Designing a Nanobody Against LmbU

A glutamate projects from a helix of the target, LmbU, with a tyrosine, a valine and two tryptophans nearby. Our binder is a nanobody set against this mix of charge and hydrophobic surface. Every structure and binding outcome here is a computer prediction, and none is measured.

Target sequence: MTKRSLTAVTRPTAGDSHRAAAPTSDRILTTRVGLQIPEAVTFDGWERAGTHLSRIIDTSSWCLGDWLVFGKRRYQDRYRRAVDAVGLDYQTLRNYAWVAGRFELSRRRESLSFQHHAEVAALPAETQDYWLDVAQEGGWSRSALRRAVRDAARRASAGSASVALPRVLVPQDNVELWRRAARYAERDLGPWVIETLNQAAARALG

Starting nanobody: QVQLVESGGGLVQAEGSLRLSCLVSGDILGLYAIGWYRQAPGKQREFVARILDNGMIDYADSVRGRFTISKDNSKKTLYLQMGSLQPEDTAVYYCRLYSPKSYWGQGTQVTVSS

The two are predicted to dock like this:
């Protein structure tokens, strides 16, 4: 990908006497190939620049993902030529497209990073929304979200105070119906069964 | 149908206290994340406090240290103990349960006079 700086940097003149004469500037200047960081920059100035760059990365990830999803759907053979011209790592481009395809624009949280969304992208839509709500409302880092999602998955697999259910023989046609329903809900069969029984119990006890 | 019934709201003077309750139908309080939200007139509903299904508790910054969320699974009740109340805490308070879709109560009015 060819990248152009949005904020032009005044090139140092020969001898660099002009730059030495203005050492008090704390502005960080973006070039096509890096940052010019004045030695006098404050911690707050440095921190703000990092936040800005992080937002650029997030925006680019979403936009490239959306671009790839659209192009794959609309342009078939021409899609591949355009993807090759972008020049980014193949795995990175696939990841952007996959994540972007899992979230409608209305479900994306501006206060959360692309990577927050990536952590929950494999989950069903309602579960995605739950975790994004929790992370947004709790101010969670990406790492905290990842840990909570993994812990919840482990608890679902093991169960709190797990008890084996009796062995139940199920007709093959019923199991296939259940597999189709789970796939429609974007869930594996086991978690789908547990969630469905929990919902049925909640209705019965209500 | 999951049903949530809030109670305990009312009128209280600034620096006062109230305890809100949310009765949850069925024996499901220990299975799901549950929490409190509030909506002041003319504002969007905002998060107040939540207990996750693993017991972890979150508070909004505006209420941290003043409010305490708790639950009693045997009584099927979620609580919000509100202390050091200020006029900006005036709102309708809602109980929300995640299962995995959200269920909301009807709300209870809390009014804090200055």
């Amino acid at each position: 990908m060819t990248k152009r700086s949005l904020t032009a940097v005044t090139r140092p003149t020969a001898g660099d006497s002009h730059r030495a004469a203005a050492p008090t500037s704390d502005r960080i200047l973006t070039t096509r190939v890096g940052l010019q960081i004045p030695e006098a920059v404050t911690f707050d100035g440095w921190e703000r620049a990092g936040t800005h760059l992080s937002r650029i990365i997030d925006t680019s990830s979403w936009c490239l993902g959306d671009w790839l999803v659209f192009g794959k759907r609309r342009y078939q053979d021409r899609y591949r030529r355009a993807v090759d011209a972008v020049g980014l790592d193949y795995q990175t481009l696939r990841n952007y497209a996959w994540v972007a395809g899992r979230f409608e624009l209305s479900r994306r949280r501006e206060s959360l990073s692309f990577q927050h969304h990536a952590e929950v992208a494999a989950l069903p839509a309602e579960t995605q929304d739950y975790w994004l709500d929790v992370a947004q409302e709790g101010g969670w880092s990406r790492s905290a979200l990842r840990r909570a999602v993994r812990d919840a998955a482990r608890r679902a697999s093991a169960g709190s105070a797990s008890v084996a259910l009796p062995r139940v023989l199920v007709p093959q046609d019923n199991v296939e119906l259940w597999r189709r329903a789970a796939r429609y809900a974007e869930r594996d069969l086991g978690p789908w069964v547990i969630e469905t029984l929990n919902q049925a119990a909640a209705r019965a006890l209500g | 149908q999951v049903q949530l019934v809030e109670s305990g709201g009312g009128l209280v003077q600034a620096e006062g206290s109230l305890r809100l309750s949310c009765l949850v139908s069925g024996d499901i309080l220990g299975l799901y994340a549950i929490g409190w939200y509030r909506q002041a007139p003319g504002k969007q509903r905002e998060f107040v406090a939540r207990i996750l299904d693993n017991g972890m508790i979150d508070y909004a910054d505006s209420v941290r240290g003043r409010f305490t969320i708790s639950k009693d699974n045997s009584k099927k009740t979620l609580y919000l103990q509100m202390g050091s109340l200020q006029p900006e805490d005036t709102a309708v308070y809602y109980c929300r349960l995640y299962s995995p879709k959200s269920y909301w109560g009807q709300g209870t009015q809390v009014t804090v006079s200055s």

Numbering runs sequentially along each chain, with no antibody scheme; every residue named above 114 is the target's, and the rest are the binder's. At the start, the binder's framework Tyr37 and Phe47 join CDR2 Arg50 around target Glu137. Binder Ala33 and Tyr98 rest against Tyr130, while Leu52 and Met56 meet Trp140. Asp53 pairs with target Arg155, and Arg96 with Asp133. Each trial modifies the incumbent, the best design so far.

1. Problem: What does Ser99Arg do in CDR3? Solution: Predicted affinity is higher, and the variant becomes the incumbent. Neither residue holds a steady contact with the target, but neighboring Pro100 now packs against target Glu126, and Lys101 gains a backbone hydrogen bond to it. The benefit seems indirect, perhaps through loop shape.

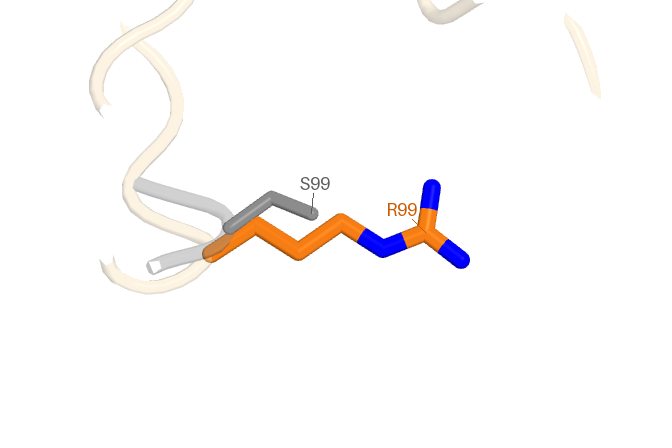
Ser99Arg has no target residue near enough to draw; close-ups show the old side chain gray, the new orange and target residues blue. These views use one predicted model apiece and draw its polar contacts as dashes; only those that persist from model to model count as bonds in the text.

2. Problem: How does Asn54Gly fare in CDR2? Solution: It is computed to be favorable and is carried forward. Both residues only graze target Arg155, but binder Asp53 gains a backbone hydrogen bond there, and Tyr32 gains packing and a backbone hydrogen bond with Tyr130. Leu52 leaves Val134, and Lys101 loses its bond to Glu126. Glycine's flexibility may let the loops settle differently.

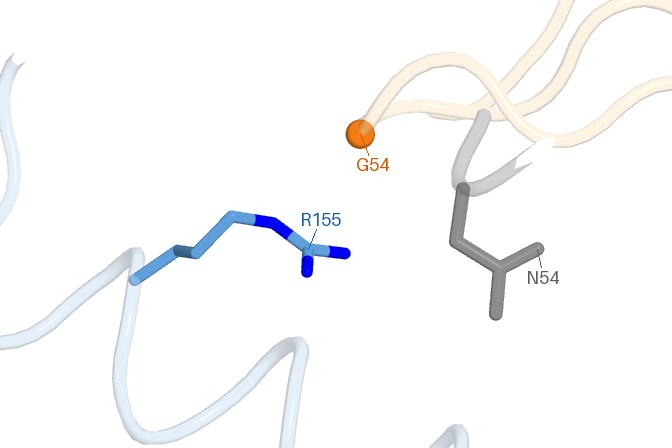
Asn54Gly beside target Arg155.

3. Problem: What follows from Arg50His in CDR2? Solution: Predicted affinity is far lower. Arginine lies against target Val134 and forms a salt bridge with Glu137, whereas the variant has no reliable placement. Shorter and mostly neutral, histidine probably cannot replace that charge pair in this background.

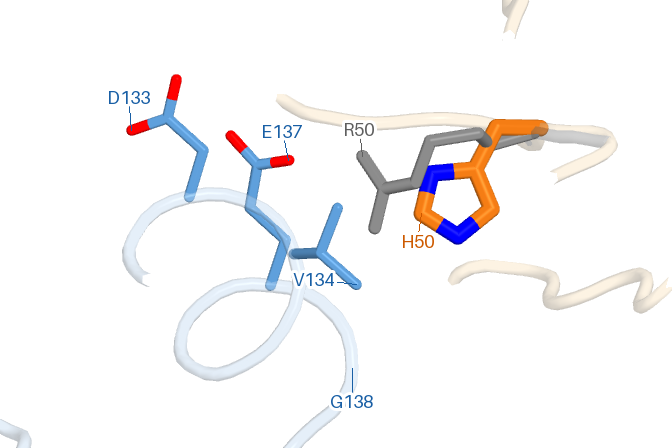
Arg50His laid onto the earlier pose, with target Val134 and Glu137.

4. Problem: Where does Tyr98Arg in CDR3 take us? Solution: Predicted affinity is essentially unchanged, so the incumbent stays. Arginine keeps tyrosine's packing against target Tyr130 and exchanges a hydrogen bond to Asp133 for a salt bridge, while binder Pro100 also reaches Tyr130. Its long stem and polar tip apparently do comparable work.

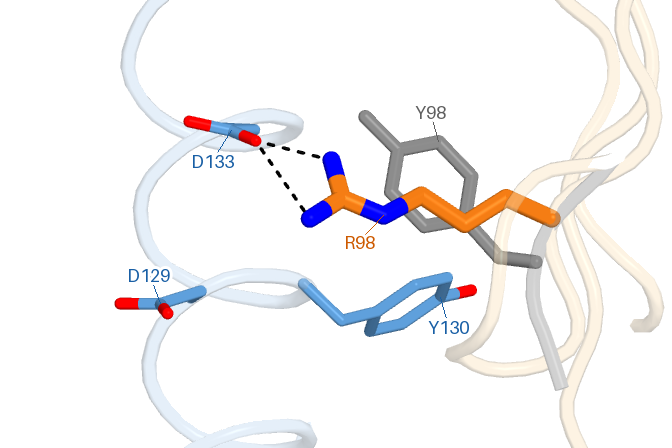
Tyr98Arg with target Tyr130 and Asp133.

5. Problem: What about an amide, with Arg50Asn? Solution: This is computed to be strongly unfavorable. No dependable pose emerges, plausibly because a short, neutral side chain supplies neither arginine's reach across target Val134 nor its charge at Glu137.

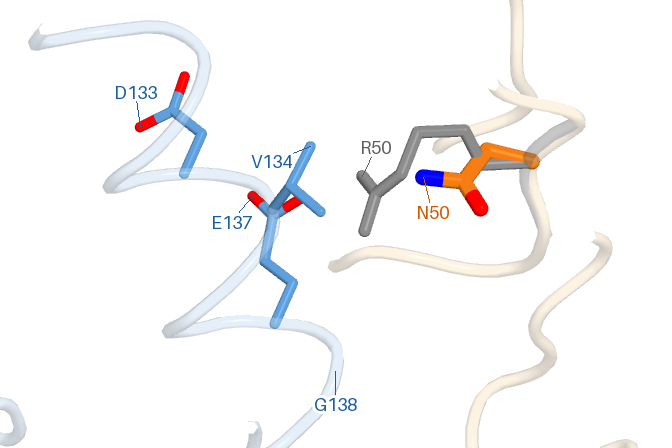
Arg50Asn overlaid on the earlier pose, near target Val134 and Glu137.

6. Problem: And a large aromatic, with Arg50Trp? Solution: Predicted affinity is much lower, and the binder's position becomes uncertain. Tryptophan could offer target Val134 a hydrophobic face, but bulk seems a poor exchange for the salt bridge to Glu137.

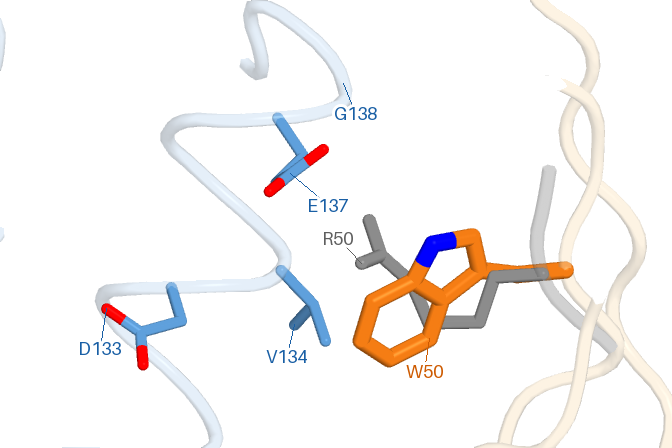
Arg50Trp among target Asp133, Val134 and Glu137.

7. Problem: How does CDR3 respond to Pro100Leu? Solution: Predicted affinity is far lower. Proline nestles against target Glu126 and Thr127; leucine only brushes Glu126. The binder shifts, Tyr32 loses its hold on Tyr130, and Tyr98 loses its hydrogen bond to Asp133. Proline's rigid ring may keep the loop aligned with the helix.

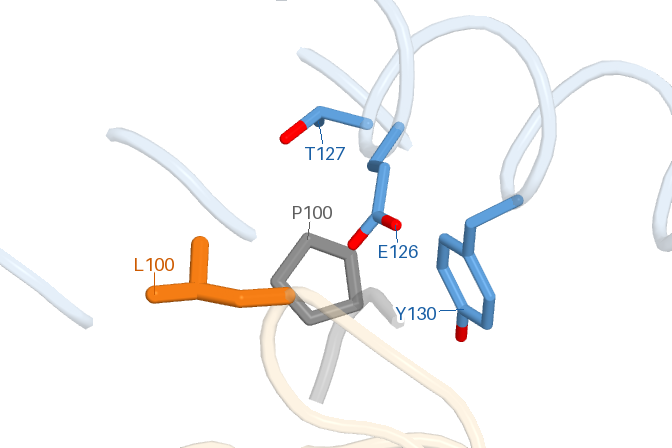
Pro100Leu with target Glu126, Thr127 and Tyr130.

8. Problem: What comes of exchanging positive residues in CDR3, with Lys101Arg? Solution: The substitution is computed to be unfavorable. Either residue scarcely reaches target Glu126, but binder Pro100 loses its packing against Thr127. Keeping the charge evidently does not guarantee keeping a neighbor's fit.

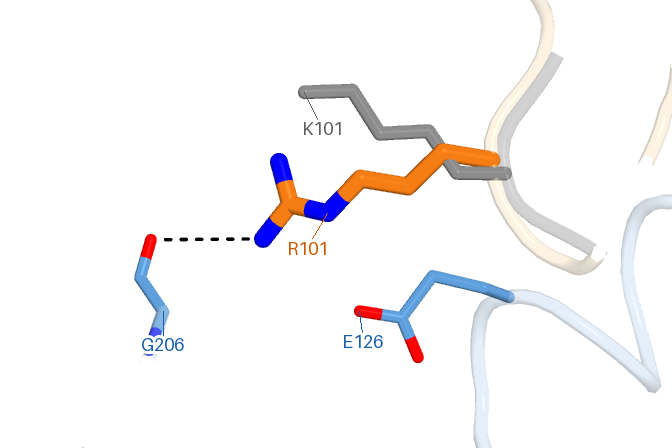
Lys101Arg, the old binder laid onto the new pose, with target Glu126 and Gly206.

9. Problem: What is the effect of Asp27Gly in CDR1? Solution: Predicted affinity is much lower. Aspartate leans on target Leu205, while glycine makes no lasting contact, and the pose moves. Binder Tyr32 loses Tyr130, Asp53 turns its backbone hydrogen bond from Arg155 to Tyr130 and packs there, and Leu52 regains Val134. A lost outer contact or a looser loop could underlie the rearrangement.

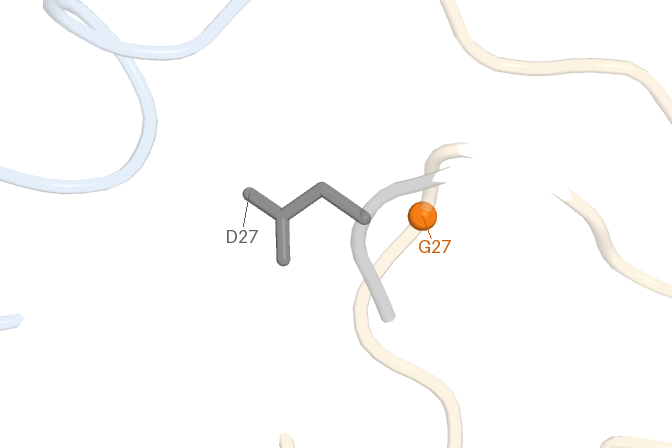
Asp27Gly, the old binder laid onto the new pose, with no target residue close enough to draw.

10. Problem: How does Tyr98Val compare with the incumbent? Solution: It is computed to be highly unfavorable, with no trustworthy pose. Tyrosine and arginine both span target Tyr130 and Asp133. Valine is presumably too short for that, and it has no polar tip.

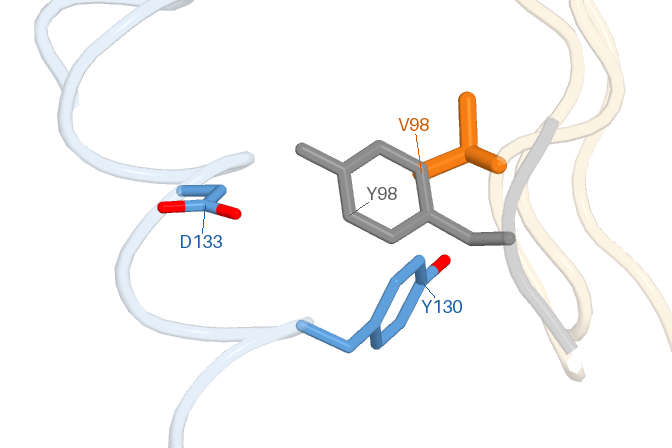
Tyr98Val beside target Tyr130 and Asp133.

11. Problem: What happens with Leu52Val in CDR2? Solution: Predicted affinity is lower. Valine retains target Trp140 and adds Trp131, but the salt bridges from binder Asp53 to Arg155 and Arg96 to Asp133 disappear, as does Tyr98's packing on Asp133. Those losses appear to outweigh the local gain.

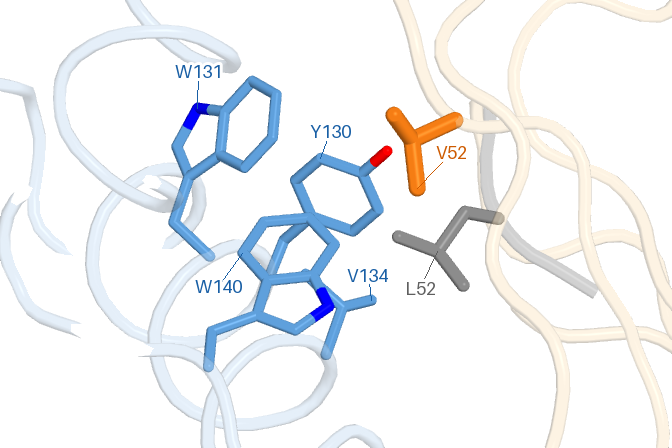
Leu52Val with target Trp131, Val134 and Trp140.

12. Problem: What does removing a CDR2 charge with Asp58Thr do? Solution: Predicted affinity is far lower, and the complex cannot be placed with confidence. Aspartate only skims target Val134 and Trp140, so its contacts do not explain so large an effect.

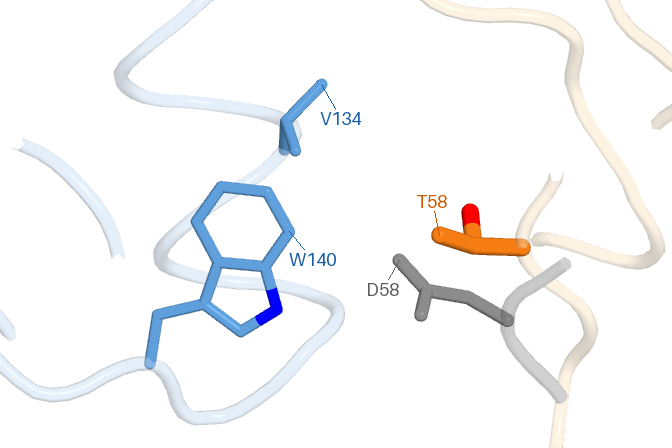
Asp58Thr near target Val134 and Trp140.

13. Problem: How does Asp53Ile fare in the same loop? Solution: It is computed to be strongly unfavorable. Aspartate holds target Arg155 through a salt bridge and a backbone hydrogen bond, while the variant finds no convincing pose. Losing the complementary charge is a likely cause.

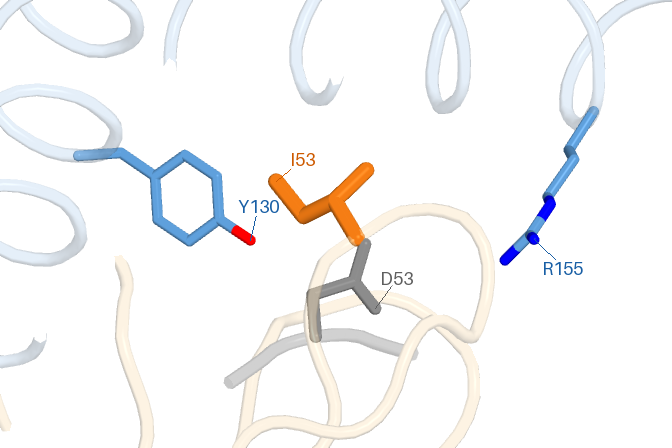
Asp53Ile with target Tyr130, Ala152 and Arg155.

14. Problem: What should we expect from Asp58Tyr? Solution: Predicted affinity is much lower. A ring might in principle extend aspartate's faint contacts with target Val134 and Trp140, yet no reliable pose results. Together with threonine, this suggests that aspartate's charge or shape matters.

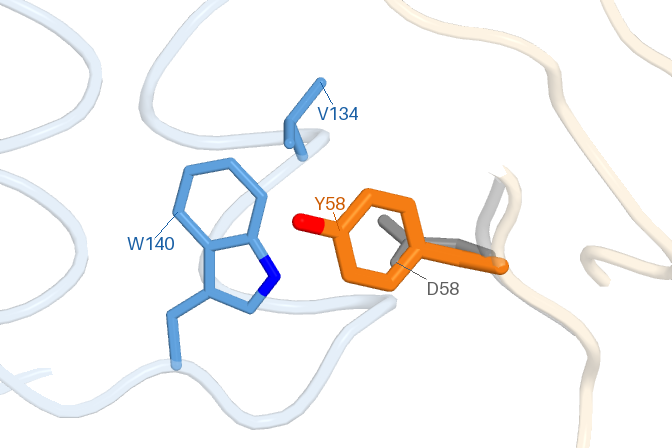
Asp58Tyr placed on the earlier pose, with target Val134 and Trp140.

15. Problem: And what of Asp53Phe? Solution: This is computed to be highly unfavorable, leaving the binding arrangement unresolved. Like isoleucine, phenylalanine cannot form a salt bridge to target Arg155, which strengthens the case for an acid here.

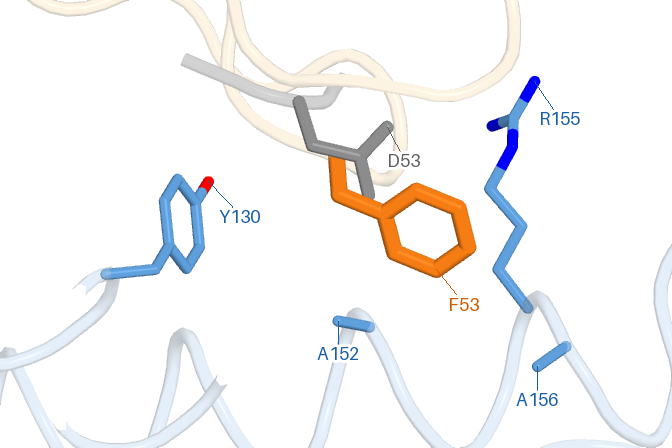
Asp53Phe with target Tyr130 and Arg155.

16. Problem: What does Arg50His/Met56Ile/Tyr98Arg do across CDR2 and CDR3? Solution: Predicted affinity is far lower, and no credible pose remains. The replaced residues serve target Val134 and Glu137, Trp140, and Tyr130 and Asp133, respectively. Arg50His is a suspect, given its result alone, but the share of Met56Ile is unknown.

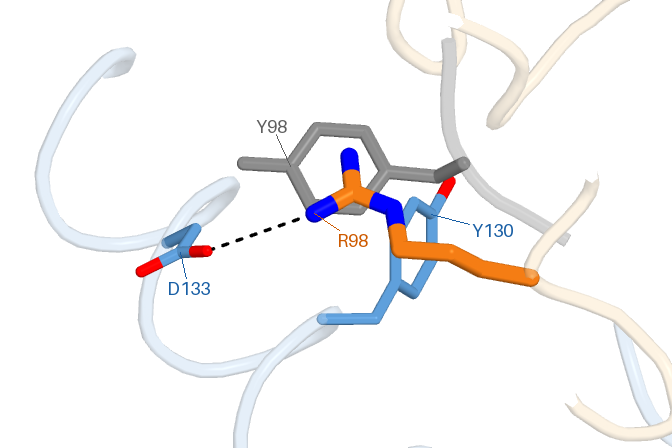
Tyr98Arg from this combination, with target Tyr130 and Asp133.

17. Problem: What does Leu29Asn/Arg50His/Tyr98Arg do across all three loops? Solution: Predicted affinity is higher, making this the incumbent. His50 keeps the packing against target Val134 and hydrogen-bonds to Glu137. Arg98 stays on Tyr130 and forms a salt bridge with Glu137, in place of tyrosine's contacts with Asp133, so it may supply the charge removed at position 50. Binder Leu31 gains Tyr130 and Trp131, and Leu52 regains Val134, although Tyr32's packing on Tyr130 and Asp53's backbone bond to Arg155 go. Position 29 has no steady contact before or after. This variant differs from trial 16 both in carrying Asn29 and in keeping Met56, so no single substitution earns the credit.

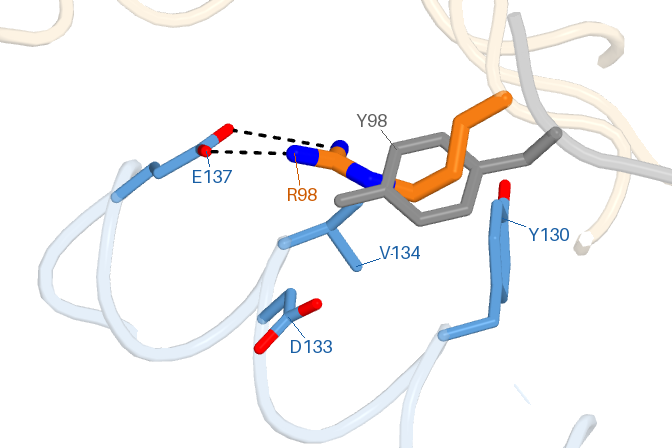
Tyr98Arg from this combination, with target Tyr130, Asp133 and Glu137.

18. Problem: How does the new incumbent take Leu52Phe? Solution: The substitution is computed to be strongly unfavorable. Phenylalanine keeps leucine's contacts with target Val134 and Trp140 and adds Tyr130, so contacts alone do not explain the drop. Since the smaller valine also fares worse, leucine's size and shape may suit this spot.

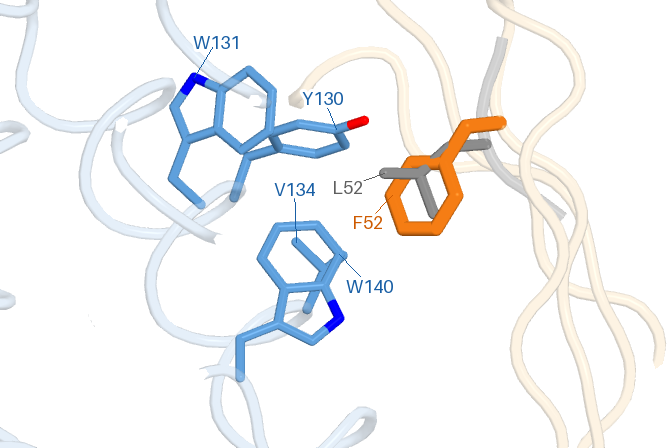
Leu52Phe among target Tyr130, Val134 and Trp140.

The best design overall comes from trial 17 and carries Leu29Asn/Arg50His/Asn54Gly/Tyr98Arg/Ser99Arg. Its predicted affinity is far higher than that of the starting nanobody, and its interface is modelled with moderate confidence.

Final nanobody: QVQLVESGGGLVQAEGSLRLSCLVSGDINGLYAIGWYRQAPGKQREFVAHILDGGMIDYADSVRGRFTISKDNSKKTLYLQMGSLQPEDTAVYYCRLRRPKSYWGQGTQVTVSS

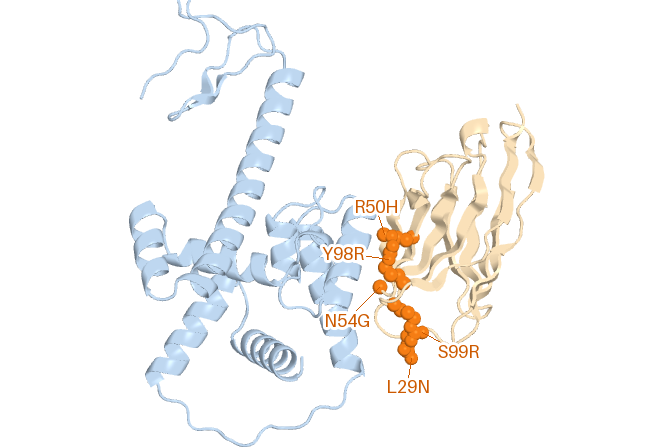
The final complex, with the target pale blue, the binder pale orange and side chains that differ from the start as orange spheres.

What, then, does LmbU want from a binder? The predictions favor positive charge and hydrogen bonds around target Glu137, supplied by binder Arg96, Arg98, His50 and Tyr37, with Phe47 packed alongside. They favor covering target Tyr130 with Leu31, Ala33, Pro100 and a long, polar-tipped residue at 98. In CDR2 they prefer leucine at 52 beside Met56 against target Trp140, aspartate at 53 for Arg155, and aspartate at 58, which ends up hydrogen-bonded to Trp140. Gly54 and Arg99 appear to help indirectly.

The predictions disfavor replacing Arg50 on its own, putting hydrophobic residues at 53, shortening 98 to valine, and resizing Leu52. They also argue for keeping Asp27, Asp58, Pro100 and Lys101, since even a residue with little direct contact can matter to the modelled fit.